A phenylalanine on a loop, flanked by valine, methionine and leucine, marks a hydrophobic patch on the target, a thioesterase domain-containing protein from Actinomycetes. Beside it runs a strand offering backbone hydrogen bonds and acidic side chains.

Target sequence: MSAVDEGVVEAMFGEPSLAWFGFDVIEASGGCATVRVTPTEEQANGTGFTHGGVVFALADQTFAAAAISVLGRSVTADAMIQYLSPSKPGVLLTAVARTTFHDDRRAVIDVDVLMEERTIAVYRGTARAVRRN

The starting design is a 71-residue minibinder that meets this site with a helix and three strands.

Starting sequence: GRVYISSEEDYLEYIDELRELLRERGYRFIMMSVKDGKIRLFYYDLKTRKQLQFTGSDDLSPEEVVELISQ

Predicted starting complex, target first:
Amino acid sequence: MSAVDEGVVEAMFGEPSLAWFGFDVIEASGGCATVRVTPTEEQANGTGFTHGGVVFALADQTFAAAAISVLGRSVTADAMIQYLSPSKPGVLLTAVARTTFHDDRRAVIDVDVLMEERTIAVYRGTARAVRRN
Amino acid sequence: GRVYISSEEDYLEYIDELRELLRERGYRFIMMSVKDGKIRLFYYDLKTRKQLQFTGSDDLSPEEVVELISQ
Repeated sequence: MSAVDEGVVEAMFGEPSLAWFGFDVIEASGGCATVRVTPTEEQANGTGFTHGGVVFALADQTFAAAAISVLGRSVTADAMIQYLSPSKPGVLLTAVARTTFHDDRRAVIDVDVLMEERTIAVYRGTARAVRRN
Repeated sequence: GRVYISSEEDYLEYIDELRELLRERGYRFIMMSVKDGKIRLFYYDLKTRKQLQFTGSDDLSPEEVVELISQ
């Protein structure tokens, strides 16, 4: 029914980077998440393609949403991205995360970054649950 | 009664329409949850640079939601 868990909403509401990057959080529940962005001209690198850092940030945000949906508040322990194809500003990118393993303390999560149905980057990260202070 | 969100496809279409209507009024969609007949919409006011939220019935159309936000 709801595609974004209340826990994810509570954890991510007020995060300034969502608006700064222009990310739409579409789904985040059960260790899965989908986040979209249409990169702007200001997010291009010197050759006119979407900056790799923006692609990484999109994947990383999607990873974080998925992690929160199974661990609650969490931090990134590690992350790696492989860039497969460039994209141009103005073209919608969709990142889709899925958790491949989790327990009470950590999750291993894969993210595909898609331009339409073409995978343009792949990301893997590990999240660790955060104790409340 | 009106039902706008009854499937994943309906949900995605709802969000896409909502996003565009918000953009036209100087707002930016962030995320939305749908639970127990209600929607909670989180959005950003580009002019004031504030993050805001709206809670309402899930029987509201995207147009009705944005009209209520704009009051």

Each candidate adds mutations to the baseline, the best binder so far. All structures and shifts in binding are computed predictions, with no measurement to confirm them.

## Candidate 1

Ile15→Leu with Arg19→Lys, both in the helix, is neutral in the calculation and is not kept. Leucine rests on target Ile26 as isoleucine does, and lysine preserves the salt bridge to target Asp24, so the chemistry hardly changes.

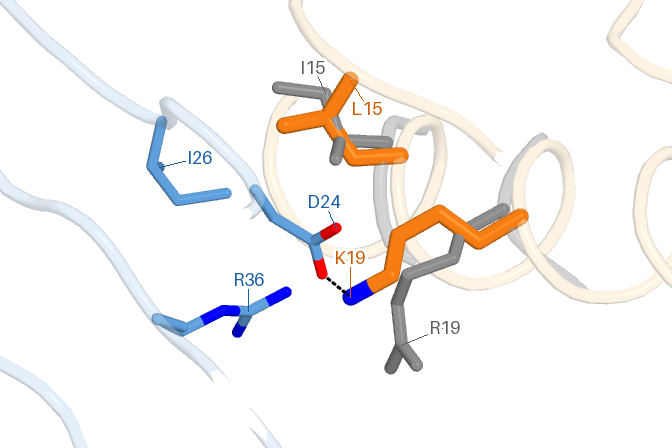
Arg19→Lys and Ile15→Leu, with old side chains gray, new ones orange, and target Asp24, Ile26 and Arg36 blue. Here and below, any dashes link polar atoms that lie close in one sampled model; only those that persist from model to model count as bonds in the text.

## Candidate 2

Tyr11→Leu with Arg19→Tyr is disfavored. No reliable pose emerges, but leucine cannot reproduce Tyr11's hydrogen bond to the backbone of target Ile26, and tyrosine lacks the charge that pairs Arg19 with target Asp24.

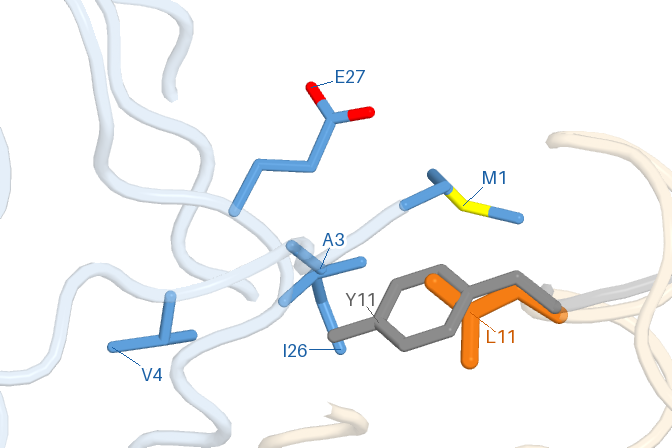
Tyr11→Leu with target Ala3, Ile26 and Glu27.

## Candidate 3

Asp16→Asn and Arg28→Met are together disfavored by the calculation. The helix's salt bridge to target Arg36 becomes a hydrogen bond. On the first strand, methionine touches target Ala19 and Gly22 but gives up arginine's bonds to the target backbone and its bridge to target Asp24. Lost charge pairing is a plausible cause.

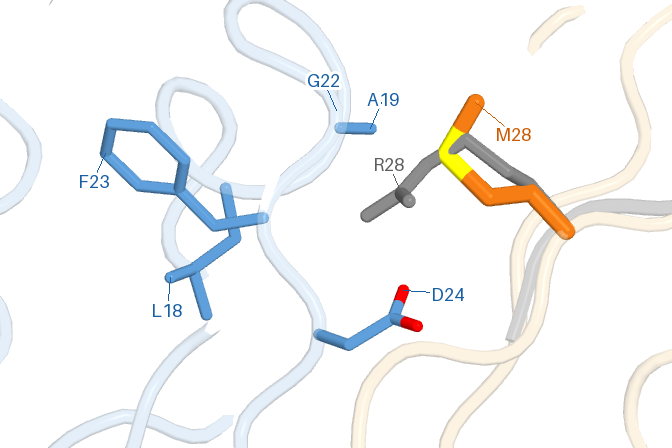
Arg28→Met near target Ala19, Gly22, Phe23 and Asp24.

## Candidate 4

Ile15→Glu with Asp16→Trp is strongly disfavored, and the binder cannot be placed with confidence. A charge beside hydrophobic target Ile26 may be costly, as may a bulky ring replacing the acidic partner of target Arg36.

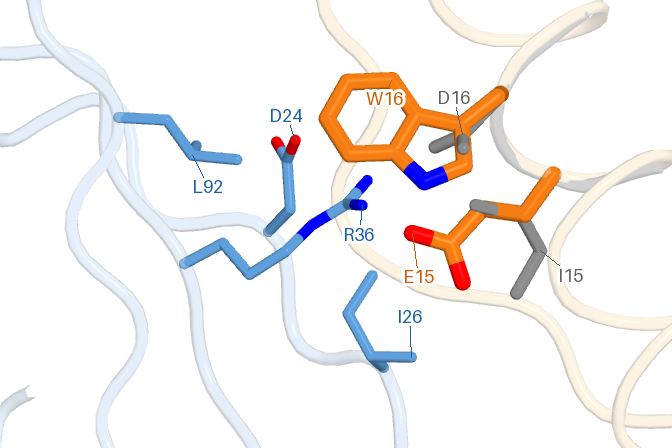
Ile15→Glu and Asp16→Trp laid onto the earlier pose, with target Asp24, Ile26 and Arg36.

## Candidate 5

Asp16→Glu with Arg23→Lys makes little predicted difference, so the baseline stands. The longer acid still pairs with target Arg36, while helix position 23 makes no lasting target contact with either side chain.

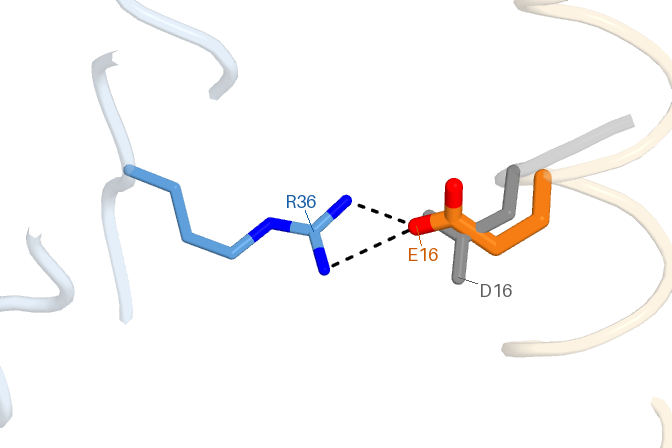
Asp16→Glu beside target Arg36.

## Candidate 6

Glu8→Arg with Val34→Ile is favored by the calculation, and both mutations enter the baseline. Glu8 puts a negative charge near target Glu27, whereas arginine lies against that residue and forms a salt bridge. On the first strand, position 34 loses its backbone bonding to target Ser2. Turning repulsion into attraction is an appealing explanation, although neither mutation is tested alone.

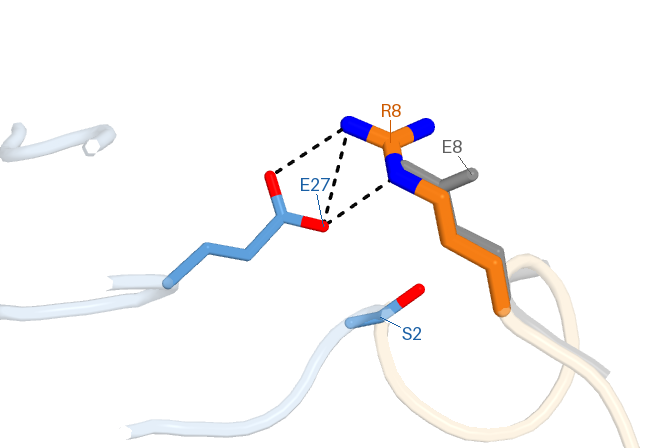
Glu8→Arg with target Ser2 and Glu27.

## Candidate 7

Ile30→Leu with Met31→Tyr is heavily disfavored. Leucine keeps the first strand's backbone pairing with target Val25. Tyrosine occupies methionine's hydrophobic site by target Met12 and Val25 and bonds to the backbone of target Phe13, while binder Gln51 loses its hold on that loop. The rigid, polar-tipped ring may fit less well than a flexible chain.

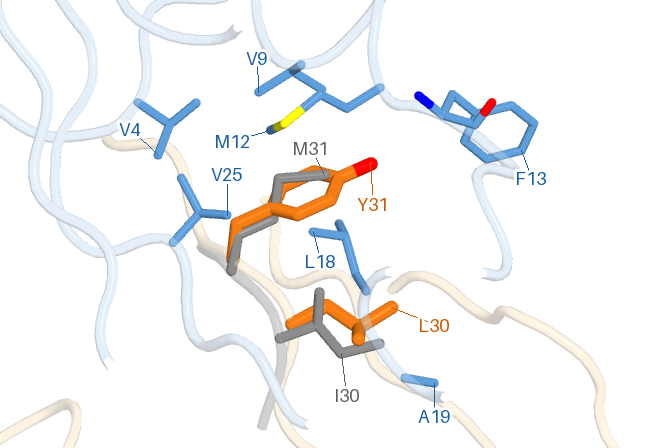
Met31→Tyr and Ile30→Leu among target Met12, Phe13, Leu18 and Val25.

## Candidate 8

For Leu12→Ile with Lys35→Gly, the calculation shows no real preference, and neither is retained. Helix position 12 only grazes the target either way. Glycine removes a contact with target Glu6, apparently at little cost.

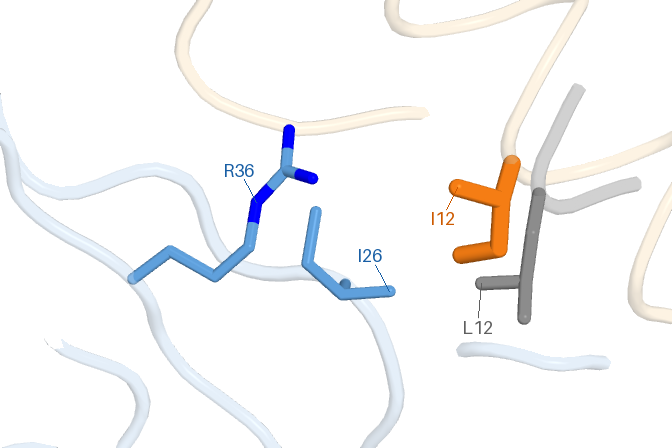
Leu12→Ile near target Ile26 and Arg36.

## Candidate 9

Asp16→Gln with Arg28→Tyr is strongly disfavored. Glutamine scarcely reaches target Arg36, so that salt bridge disappears. Tyrosine trades arginine's bond to the backbone of target Ala19 for bonds to target Gly22 and Asp24. As in candidate 3, neutral replacements seem a poor exchange for these charged residues.

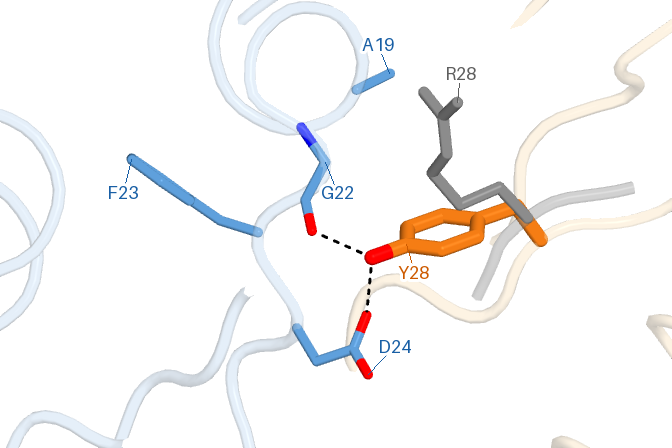
Arg28→Tyr with target Ala19, Gly22 and Asp24.

## Candidate 10

Tyr11→Phe and Leu12→Phe give a design that the calculation disfavors by a wide margin. Without its hydroxyl, residue 11 loses the bond to the backbone of target Ile26 and rests on target Ala3 instead. Phe12 gains contact with target Ile26 and Glu27, but this packing evidently does not rescue the pair.

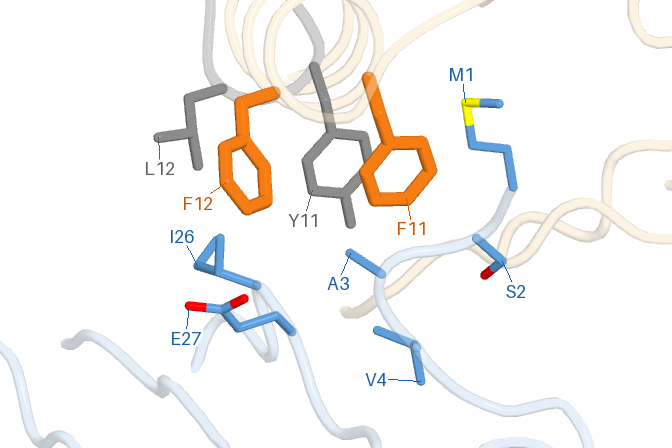
Tyr11→Phe and Leu12→Phe near target Ala3, Ile26 and Glu27.

## Candidate 11

Tyr11→Phe, now with Gln51→Arg, is disfavored. The ring stays against target Ile26 but again lacks the hydrogen bond. On the third strand, arginine only brushes the loop where glutamine bonds to the backbone of target Glu15. Every replacement of Tyr11 accompanies a setback, suggesting that its hydroxyl matters.

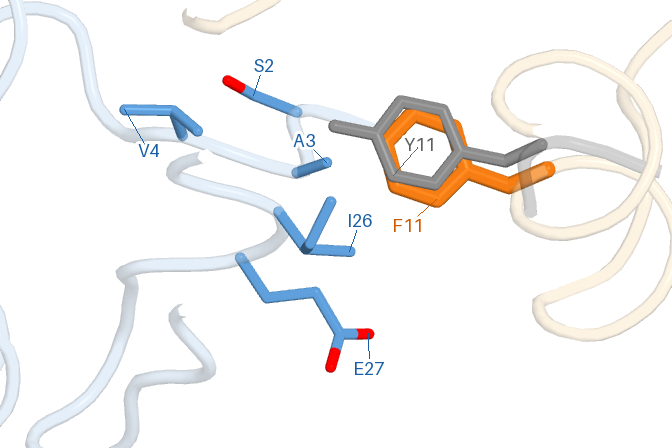
Tyr11→Phe beside target Ala3 and Ile26.

## Candidate 12

Met31→Leu with Tyr44→Lys is disfavored by the calculation. Leucine retains target Phe13 and Val25 but misses target Met12. On the second strand, lysine still touches target Ala19 and adds a bond to its backbone. Binder Tyr11 and Gln51 also lose contacts, so the cost may be spread across the interface.

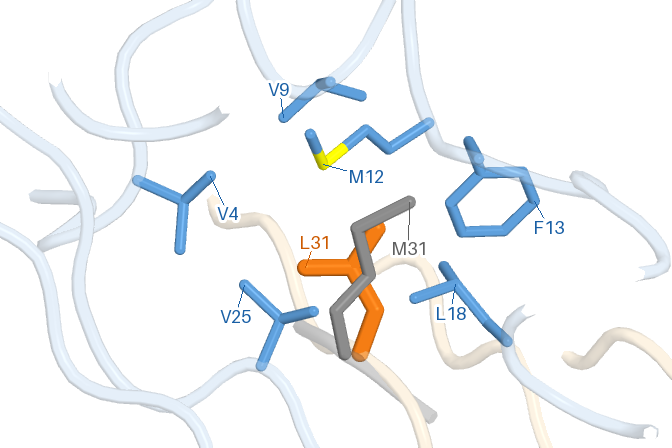
Met31→Leu among target Met12, Phe13 and Val25.

## Candidate 13

Phe42→Leu with Gln51→Ser is favored and becomes the baseline. On the second strand, leucine keeps the contact with target Phe13 and adds target Val9. Serine stays against target Gly14 without glutamine's hydrogen bond. Smaller side chains may let the sheet settle more comfortably on the hydrophobic patch.

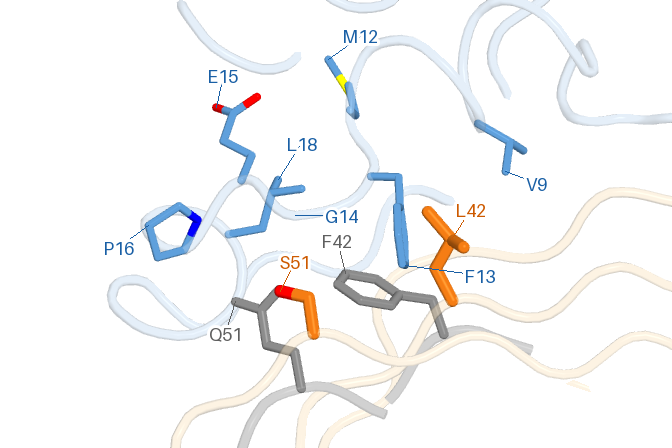
Gln51→Ser and Phe42→Leu with target Val9, Phe13, Gly14 and Glu15.

## Candidate 14

Met32→Leu with Tyr44→Ala comes out disfavored. Position 32 is marginal to the interface before and after, whereas alanine hardly reaches target Ala19, on which the tyrosine rests. That lost packing may contribute.

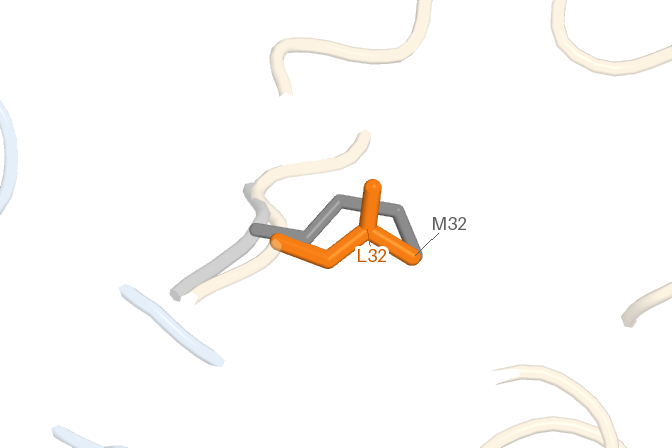
Met32→Leu, with no target residue close enough to be drawn.

## Candidate 15

Phe29→Leu and Gln53→Met are jointly disfavored. On the first strand, leucine largely surrenders the ring's contact with target Asp24. On the third, methionine keeps target Phe13 and reaches target Val9, but binder Arg40 and Leu42 lose that valine, so the new contact may merely displace others.

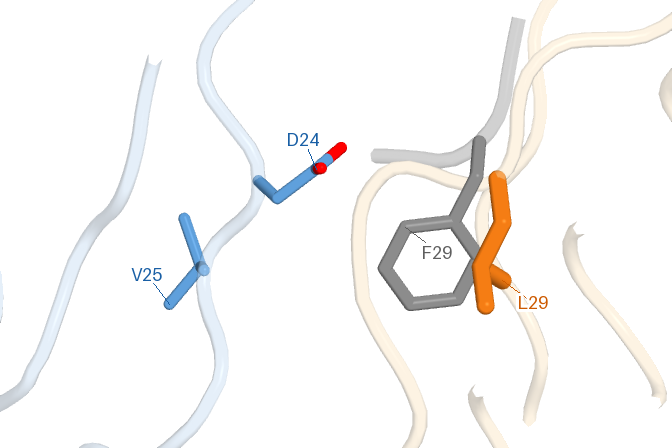
Phe29→Leu beside target Asp24 and Val25.

## Candidate 16

Ile30→Leu with Leu42→Val is favored by the calculation, and both are carried forward. Position 30 keeps its contacts with target Leu18, Ala19 and Val25, while Val42 holds target Phe13 but releases target Val9. These local contacts do not explain the gain. A small shift in pose might, since binder Tyr11 and Met31 gain contacts near the target's N-terminus and Arg28 regains its bond to target Ala19.

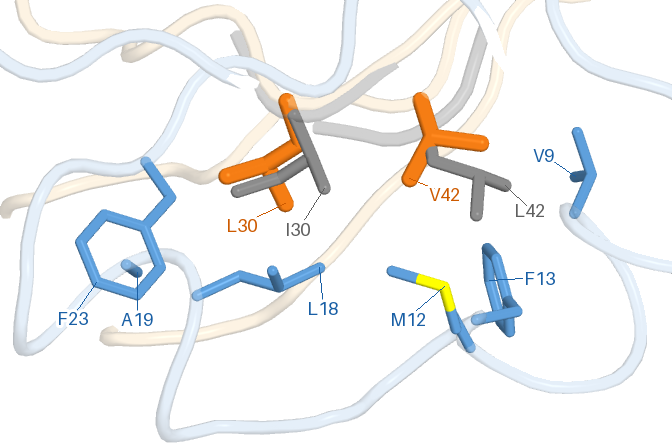
Ile30→Leu and Leu42→Val with target Val9, Phe13, Leu18 and Ala19.

## Candidate 17

Arg19→His with the reversion Leu30→Ile comes out about level and is not adopted. Either isomer at position 30 makes the same contacts. Histidine loses the bridge to target Asp24 but also removes a positive charge near target Arg36, effects that may cancel.

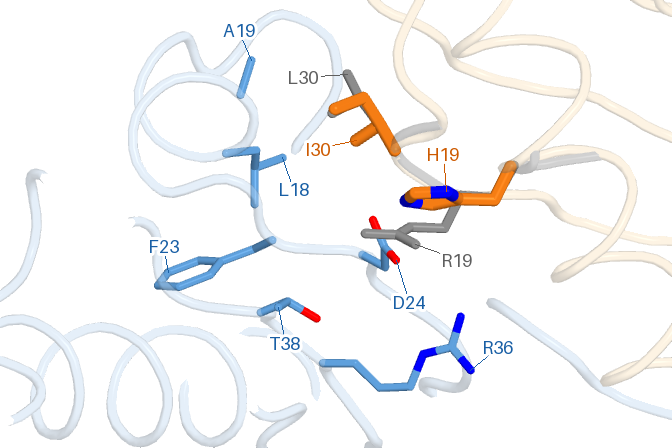
Leu30→Ile and Arg19→His near target Leu18, Ala19, Asp24 and Arg36.

## Candidate 18

Ile5→Phe with Arg49→Asn leaves the prediction essentially unchanged, and the baseline stays. Loop position 5 only skims target Met1, and position 49 has no stable partner on the target in either form.

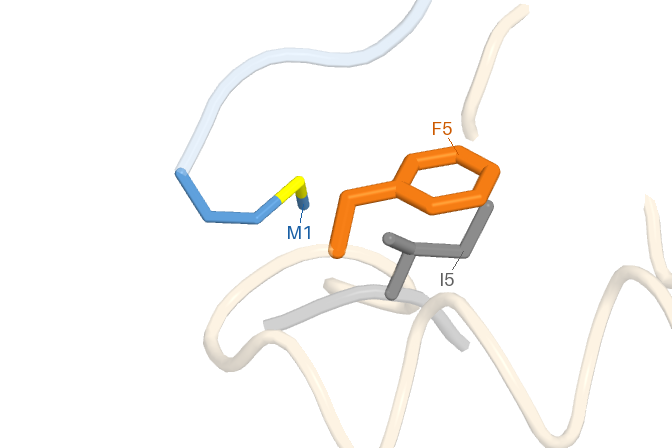
Ile5→Phe beside target Met1.

## Candidate 19

Arg28→Val with Ser33→Asp is strongly disfavored by the calculation. Valine loses arginine's contacts with target Ala19 and Gly22. Aspartate exchanges serine's bond to target Glu6 for bonds to target Ser2, Ala3 and Val4, while binder Met32 loses its backbone pairing with target Val4. The shortened side chain, an acid near target Glu6, or both may be responsible.

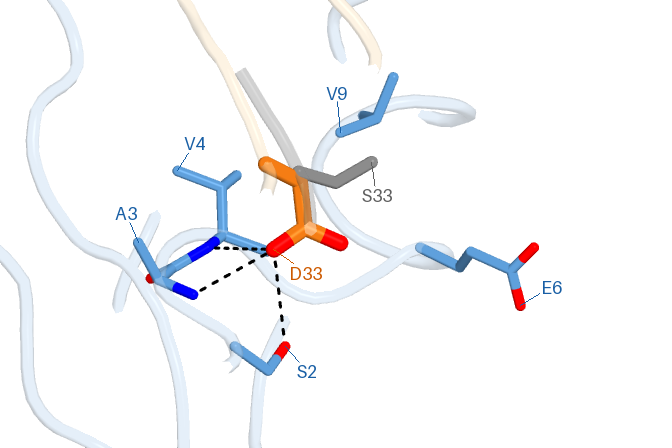
Ser33→Asp with target Ser2, Ala3, Val4 and Glu6.

## The resulting design

Candidate 16 is the best overall, carrying Glu8→Arg, Ile30→Leu, Val34→Ile, Phe42→Val and Gln51→Ser. The calculation strongly favors it over the start and models its interface with confidence.

Final sequence: GRVYISSREDYLEYIDELRELLRERGYRFLMMSIKDGKIRLVYYDLKTRKSLQFTGSDDLSPEEVVELISQ

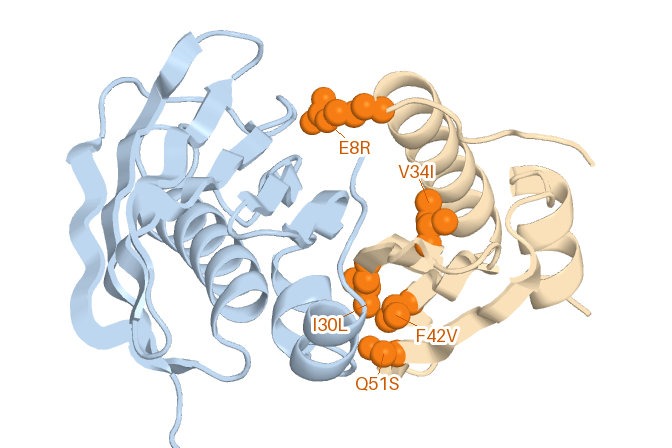
The final complex, with the target pale blue, the binder pale orange and side chains that differ from the start as orange spheres.

## What the target wants

Because the mutations come in pairs, preferences at single positions are inferences. The predictions favor a binder strand paired with the backbone of target Val25 and Val4, carrying phenylalanine at 29, leucine or isoleucine at 30 and flexible methionine at 31. Around target Phe13 they favor modest side chains, aliphatic at binder position 42 and serine at 51, with Tyr44 covering target Ala19.

Around this core, the favored design matches charges: binder Arg8 meets target Glu27, an acid at 16 meets target Arg36, and the unvaried Arg40 meets target Glu6 and Glu10. Binder Tyr11 and Arg28 supply hydrogen bonds to the target backbone, while peripheral positions 5, 23, 35 and 49 appear tolerant.

The predictions argue against removing the hydroxyl at 11, neutralizing 16 and 28, replacing methionine at 31 with tyrosine or leucine, or stripping the rings from 29 and 44. Acids at 15 and 33 appear only in strongly disfavored designs.